The target was a bacterial VapC family toxin from a type II toxin-antitoxin system.

Target sequence: MRLLLDTHVLLWAAGEPEKLSKTARSLLVDESNVLFFSSASIWEIVIKRGLGRDDFKVDPLRLRKMLVTNGYTEISVTSDHALAVDGLPLLHKDPFDRILLAQARSEGFSLVTSDEQLMKYGEGIISASADTQSGCGT

Starting minibinder sequence: GEEELRRIFEYLREAAKRSPDAYREALEEVLAAMESPRERRRLRRWVRYIGAGLVEPFDEELKREILREFGLQ

A model of the two together, with the target as the first chain:
């Protein structure tokens, strides 16, 4: 699978891996999966770190370098991604989450997110904070 | 194998504390020294999950789960 990780999932993978569900951890270690992060997430961290948010205290330059070294691929925000936001129902207000979802859908990626409200969009969204009990269903 | 992989983990974590460039060089050095393609793939999977040296110390329960998931026991 091609997986786009939202901003909090990136922060958890890089510094607080205990917050990741077992399902999310399995997705990250499965070598058949390709892991992506967006420049929009780097921008979100820059903004929210500047606002003093406790959950955004990491150095974004350090984070970006470590992600690339660890095998993640960065994607840029294009005008096509930005225009695709207009096609999203108004179920969620956060512009960073909306651009990430638009990017994932435009590129055919699954979005891995810590935000349960994004799950309302349905298609191609995987929770990073809740265990889906996928192993228990068999 | 398990003790060797734990030593590699600590080596990479110490490099990451110094800088991202030191970490990259250390990871490239470790991967180049590994004889087994299977061991190289296991290390690359492991570093995708842990973020190699941004977190210290790990929760002991989470550390045990990581070792189990990677077959390090």
């Amino acid at each position: 699978m091609r997986l786009l990780l939202d901003t909090h999932v990136l922060l958890w993978a890089a510094g607080e891996p205990e917050k990741l569900s077992k399902t999310a951890r399995s997705l990250l270690v499965d070598e058949s999966n390709v892991l992506f992060f967006s420049s929009a997430s780097i921008w979100e961290i820059v903004i929210k770190r500047g606002l003093g948010r406790d959950d955004f205290k990491v150095d974004p330059l350090r984070l970006r370098k470590m992600l690339v070294t660890n095998g993640y691929t960065e994607i840029s925000v294009t005008s096509d991604h930005a225009l695709a936001v207009d096609g999203l129902p108004l179920l969620h207000k956060d512009p960073f989450d909306r651009i990430l979802l638009a990017q994932a859908r435009s590129e055919g990626f699954s979005l891995v997110t810590s935000d349960e409200q994004l799950m309302k969009y349905g298609e191609g969204i995987i929770s990073a904070s809740a265990d889906t009990q996928s192993g228990c269903g068999t | 194998g398990e003790e060797e992989l734990r030593r590699i983990f600590e080596y990479l974590r110490e490099a990451a504390k110094r800088s991202p460039d030191a970490y990259r060089e250390a990871l490239e050095e470790v991967l180049a020294a590994m004889e087994s393609p299977r061991e190289r793939r296991r290390l690359r999977r492991w570093v995708r999950y842990i973020g190699a040296g941004l977190v210290e110390p790990f929760d002991e329960e989470l550390k045990r789960e990581i070792l189990r998931e990677f077959g390090l026991q």

All structures and binding outcomes described here were computed, not measured.

The first design, A16I/K17N, ranked worse than the starting binder, which served as the reference. In the binder's first helix, the Ala16 backbone had hydrogen-bonded to target Arg62, while Lys17 only grazed that residue. The mutant could not be placed reliably, so crowding by the branched isoleucine remained a conjecture.

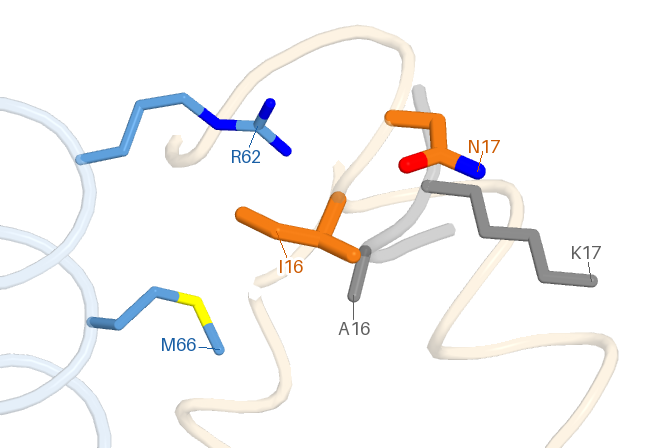
A16I/K17N near target Arg62 and Met66, with old side chains in gray, new ones in orange and target residues in blue. Each close-up shows one of several predicted models, with close polar atoms joined by dashes; the text follows the consensus of the predictions, so the two can differ.

With S19R/L54M/L62S, predicted affinity was lower. Binder loop residue Leu54 had rested against target Ala14 and Arg62, and Leu62, in the fourth helix, against target Pro17 and Glu18. No dependable complex emerged. Serine may have given up nonpolar contact, and the arginine at position 19 may have repelled nearby target Arg62.

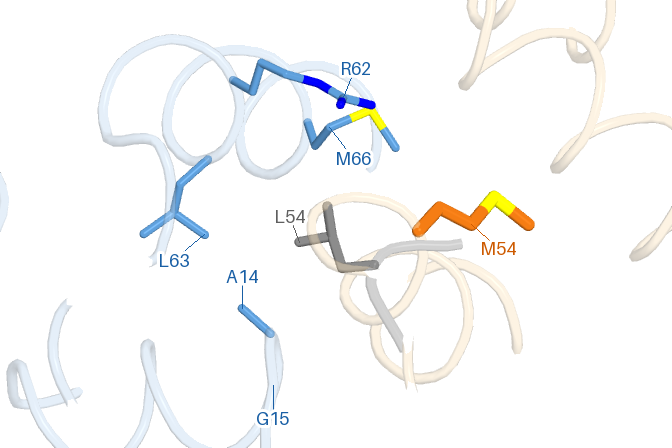
L54M with target Ala14, Gly15, Arg62, Leu63 and Met66.

R41N/R45N weakened the modelled interaction. Both arginines, in the binder's third helix, had contacted target Glu31, with Arg41 forming a salt bridge and Arg45 also hydrogen-bonding to the backbone of target Val29. The new binding mode was uncertain, but short, neutral asparagines would lack the reach and charge suited to this acidic spot.

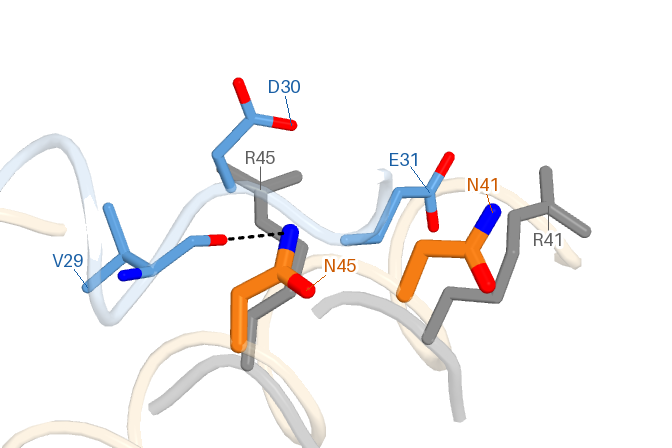
R41N/R45N beside target Val29, Asp30 and Glu31.

L27E/R41S/E65M was predicted to be harmful. It removed the binder's side of the salt bridges from Arg41 to target Glu31 and from Glu65 to target Arg25. It also put a charge in the second helix, where Leu27 had skimmed target Thr69 and Asn70. Without a trustworthy model, none of these could be singled out.

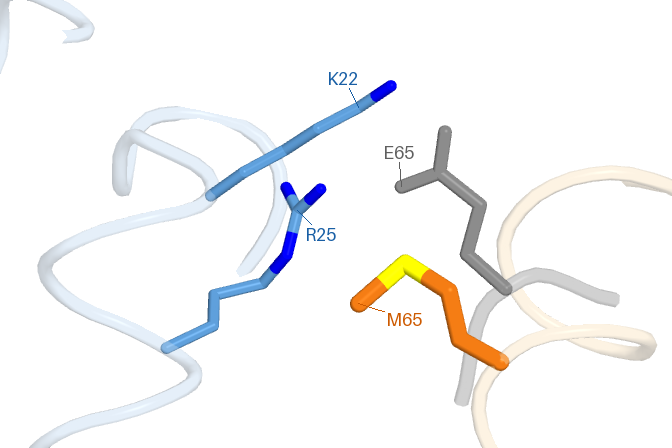
E65M near target Lys22 and Arg25, with the variant laid onto the earlier design's pose.

D21E/L27Q ranked below the reference. Binder Asp21 had only brushed target Lys65, and Leu27 was similarly peripheral. These light contacts did not explain the result, and the mutant's placement was unresolved.

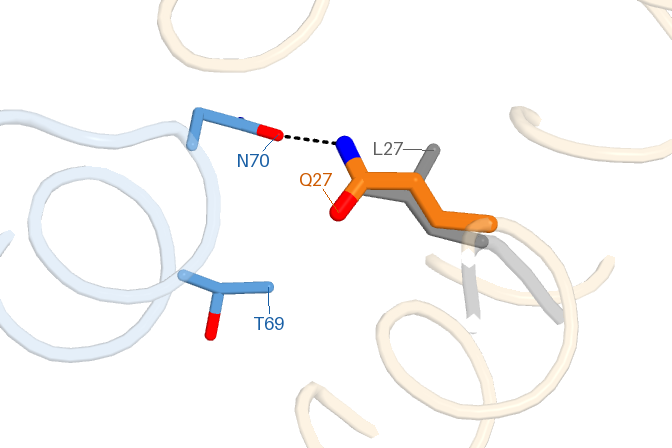
L27Q next to target Thr69 and Asn70.

For P20D/I50S/A52L, the modelled interaction was weaker. Pro20, in the binder's second helix, had nestled against target Arg62, Lys65 and Met66, whereas Ile50 and Ala52 hardly reached the target. Aspartate may have been a poor substitute for the nonpolar ring, although there was no reliable structure in which to check this.

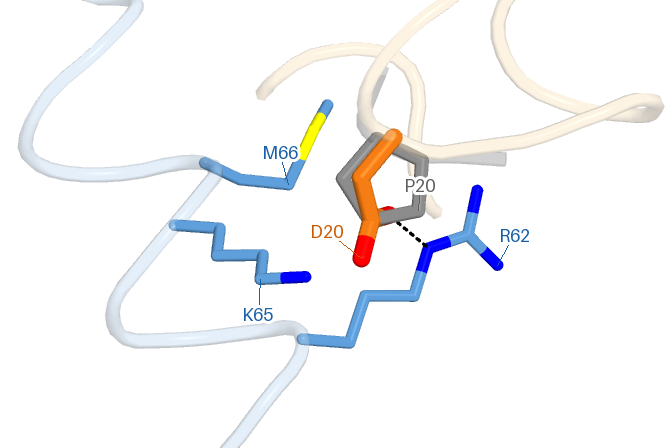
P20D among target Arg62, Lys65 and Met66.

V47L/A52P ranked far better and became the reference. In the loop after the binder's third helix, Ala52 had made glancing contact with target Met66 and Asn70, whereas Pro52 sat against target Ala14 and Leu67. Leu47 lost the packing and backbone hydrogen bond that Val47 had made with target Asn70, and the backbone bond between binder Gly51 and target Ala13 also disappeared. Proline plausibly outweighed these losses by covering a hydrophobic patch and stiffening the loop, but neither mutation was tested alone.

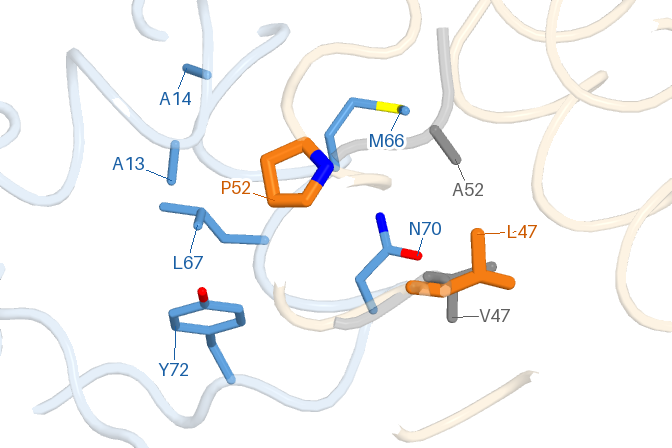
V47L/A52P with target Ala13, Ala14, Met66, Leu67, Asn70 and Tyr72, the old binder laid onto the new pose.

S19N/R41Y lowered predicted affinity. Binder Tyr41 lay against target Glu31 and hydrogen-bonded to it, where arginine had made little contact in this reference, and Asn19 lost serine's faint touch on target Arg62. The contacts did not account for the decline, though losing a positive charge near Glu31 may have mattered.

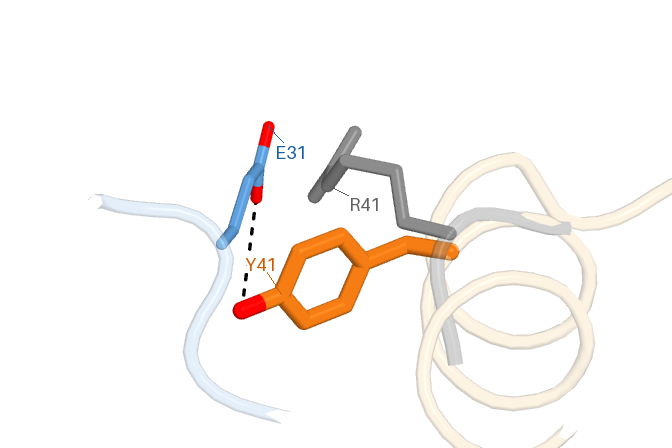
R41Y beside target Glu31.

Y49L/D59N/E69N strengthened the modelled interaction, and all three mutations were carried forward. In the binder's third helix, Tyr49 had contacted target Pro17, Leu20, Arg25 and Leu28, hydrogen-bonding to Arg25 and the Pro17 backbone. Leu49 instead packed against target Pro17, Arg25 and Val29, suggesting that a nonpolar side chain sufficed there. Binder Asn59 just reached target Glu18, Asn69 had no stable partner, and Asp21 gained a salt bridge to target Lys65. The share of each change was unknown.

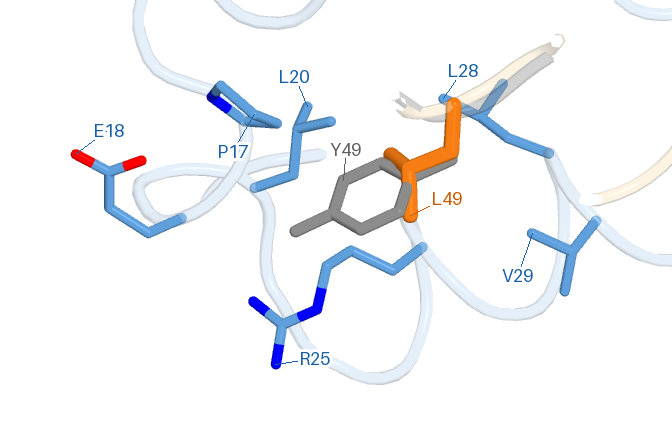
Y49L with target Pro17, Glu18, Leu20, Arg25, Leu28 and Val29.

D21N/L47F ranked far worse than this new reference. Asparagine removed the charge that binder Asp21 had paired with target Lys65, while phenylalanine added bulk where Leu47 had lightly touched target Asn70. Either could explain why no convincing complex was found.

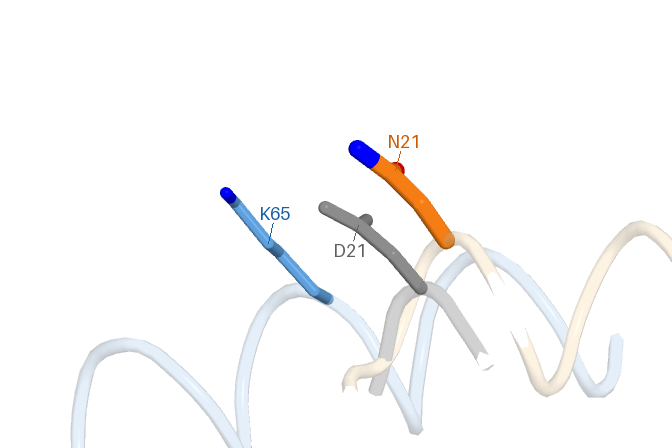
D21N next to target Lys65.

Under Y23H/E65L, predicted affinity fell sharply. Tyr23, in the binder's second helix, had lain across target Met66, Thr69 and Asn70 and hydrogen-bonded to Asn70, whereas Glu65 by then scarcely met target Arg25. The mutant's orientation was uncertain, but replacing tyrosine with a smaller, more polar ring seemed the likelier cause.

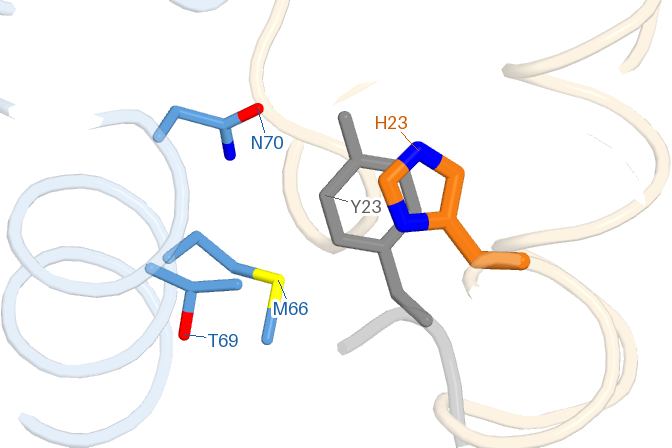
Y23H with target Met66, Thr69 and Asn70.

A16P/V55A ranked worse. Binder Pro16 kept the backbone hydrogen bond to target Arg62 and added contact with target Met66. Loop position 55 stayed at the fringe of Arg62, and binder Phe58 came to rest on target Pro17. These contacts left the decline unexplained, although proline may have strained the first helix.

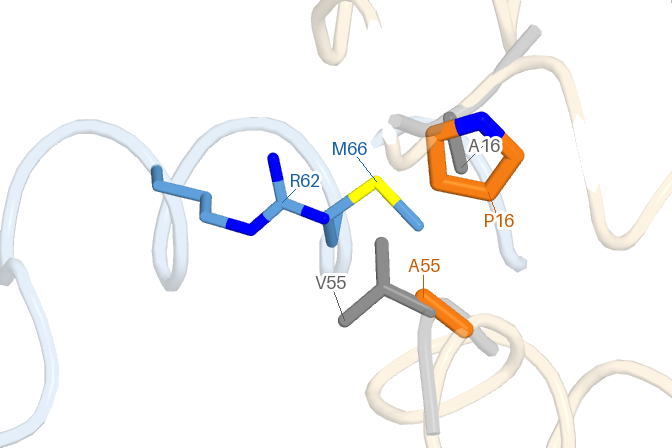
A16P/V55A near target Arg62 and Met66.

R41Y/R48Y was predicted to be very harmful. From the binder's third helix, Arg48 had hydrogen-bonded to the backbones of target Leu28, Asp30 and Asn33, leaned on Leu35, and bonded through its own backbone to Tyr72. The mutant had no well-defined placement. Tyrosine cannot donate to several carbonyls at once as arginine can, which probably contributed, though R41Y had also featured in an earlier decline.

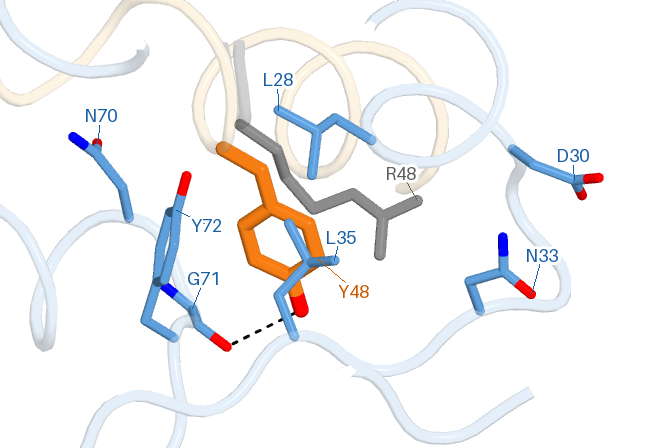
R48Y with target Leu28, Asp30, Asn33, Leu35, Asn70, Gly71 and Tyr72.

Y23L/R48K/V55W made the modelled interaction much weaker, and its geometry could not be established. Lysine kept the charge of binder Arg48 but not its broad, planar hydrogen-bonding group. Leucine lacked the hydroxyl of Tyr23, and tryptophan added bulk near target Arg62, so the cost of lysine itself was unclear.

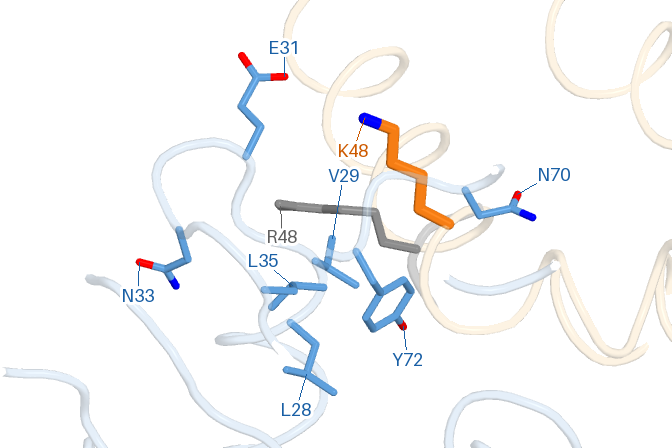
R48K with target Leu28, Val29, Glu31, Asn33, Leu35, Asn70 and Tyr72.

A16Q/Y23E/E65W ranked far below the reference and gave no credible complex. Glutamate replaced the binder's aromatic ring beside target Met66 with a charge, presumably a poor match for that nonpolar side chain. The larger residues near target Arg62 and Arg25 could also have interfered.

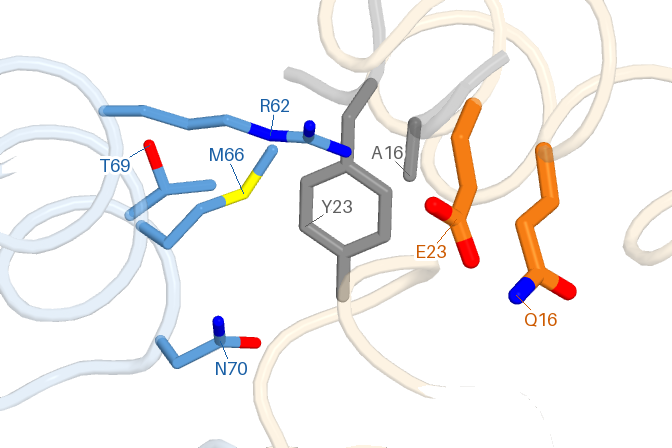
A16Q/Y23E near target Arg62, Met66, Thr69 and Asn70.

With D21V/L27N, predicted affinity was much lower. Valine could not keep the binder's salt bridge to target Lys65. Leu27 had made only marginal contact with target Thr69, so any cost of making it polar may have lain in the binder's own helix packing. The model was too uncertain to distinguish these possibilities.

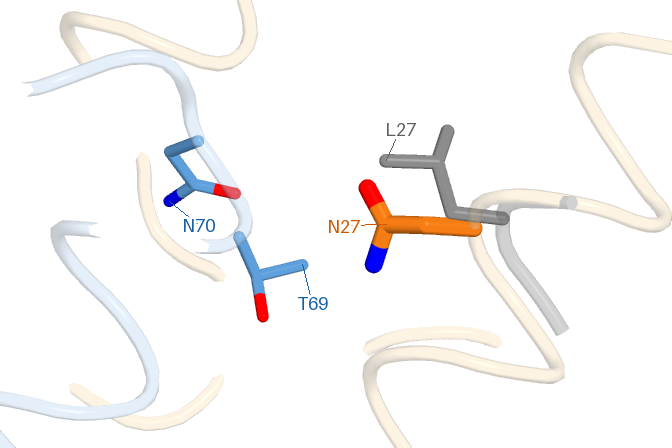
L27N beside target Thr69 and Asn70.

R38E/V55E was predicted to be helpful and became the reference. Where binder Val55 had hardly engaged target Arg62, Glu55 lay along it and formed a salt bridge, a natural pairing for a long acidic side chain. Position 38 had no persistent target contact before or after. Binder Pro52 also gained contact with target Tyr72, and binder Leu62 with target Arg25. The new charge pair was the most direct explanation, though it was not isolated.

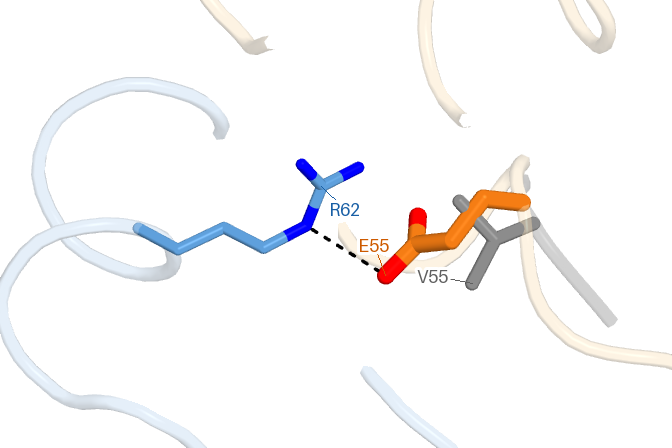
V55E next to target Arg62.

D21E/I50V ranked worse. Binder Glu21 formed a salt bridge with target Lys65, which Asp21 had only approached in this reference, and neither residue at position 50 held a steady target contact. The contacts therefore offered no explanation, and an added salt bridge did not guarantee a higher rank.

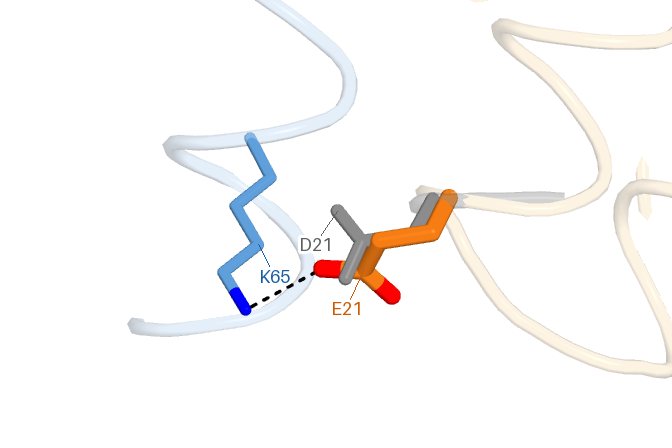
D21E beside target Lys65.

The best design overall carried R38E/V47L/Y49L/A52P/V55E/D59N/E69N. It ranked far better than the starting binder, and its interface was predicted with confidence.

Final sequence: GEEELRRIFEYLREAAKRSPDAYREALEEVLAAMESPEERRRLRRWLRLIGPGLEEPFNEELKREILRNFGLQ

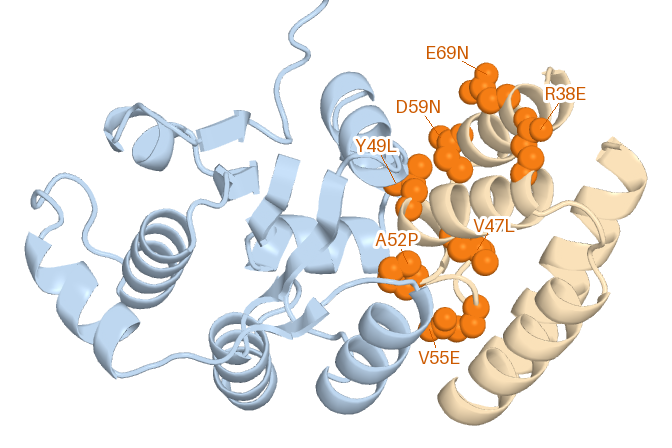
The final complex, with the target in pale blue, the binder in pale orange and side chains that differ from the start as orange spheres.

Taken together, the predictions favored a binder that kept Tyr23 across target Met66, Thr69 and Asn70, and Arg48 bonded to the target backbone at Leu28, Asp30 and Asn33. Every design that replaced either ranked far worse, although always alongside other mutations. Nonpolar contact came from binder Pro52 on target Ala14, Leu67 and Tyr72, Pro20 on target Met66, Trp46 and Leu49 on target Val29, and Phe58 and Leu62 on target Pro17.

Around these contacts, the predictions favored complementary charges: binder Glu55 for target Arg62, Glu65 for target Arg25, and Arg41 and Arg45 for target Glu31. They disfavored designs that removed those charges, replaced binder Ala16 or Asp21, or put a polar residue in place of Leu27, with the caution that each of these mutations was assessed only in combination.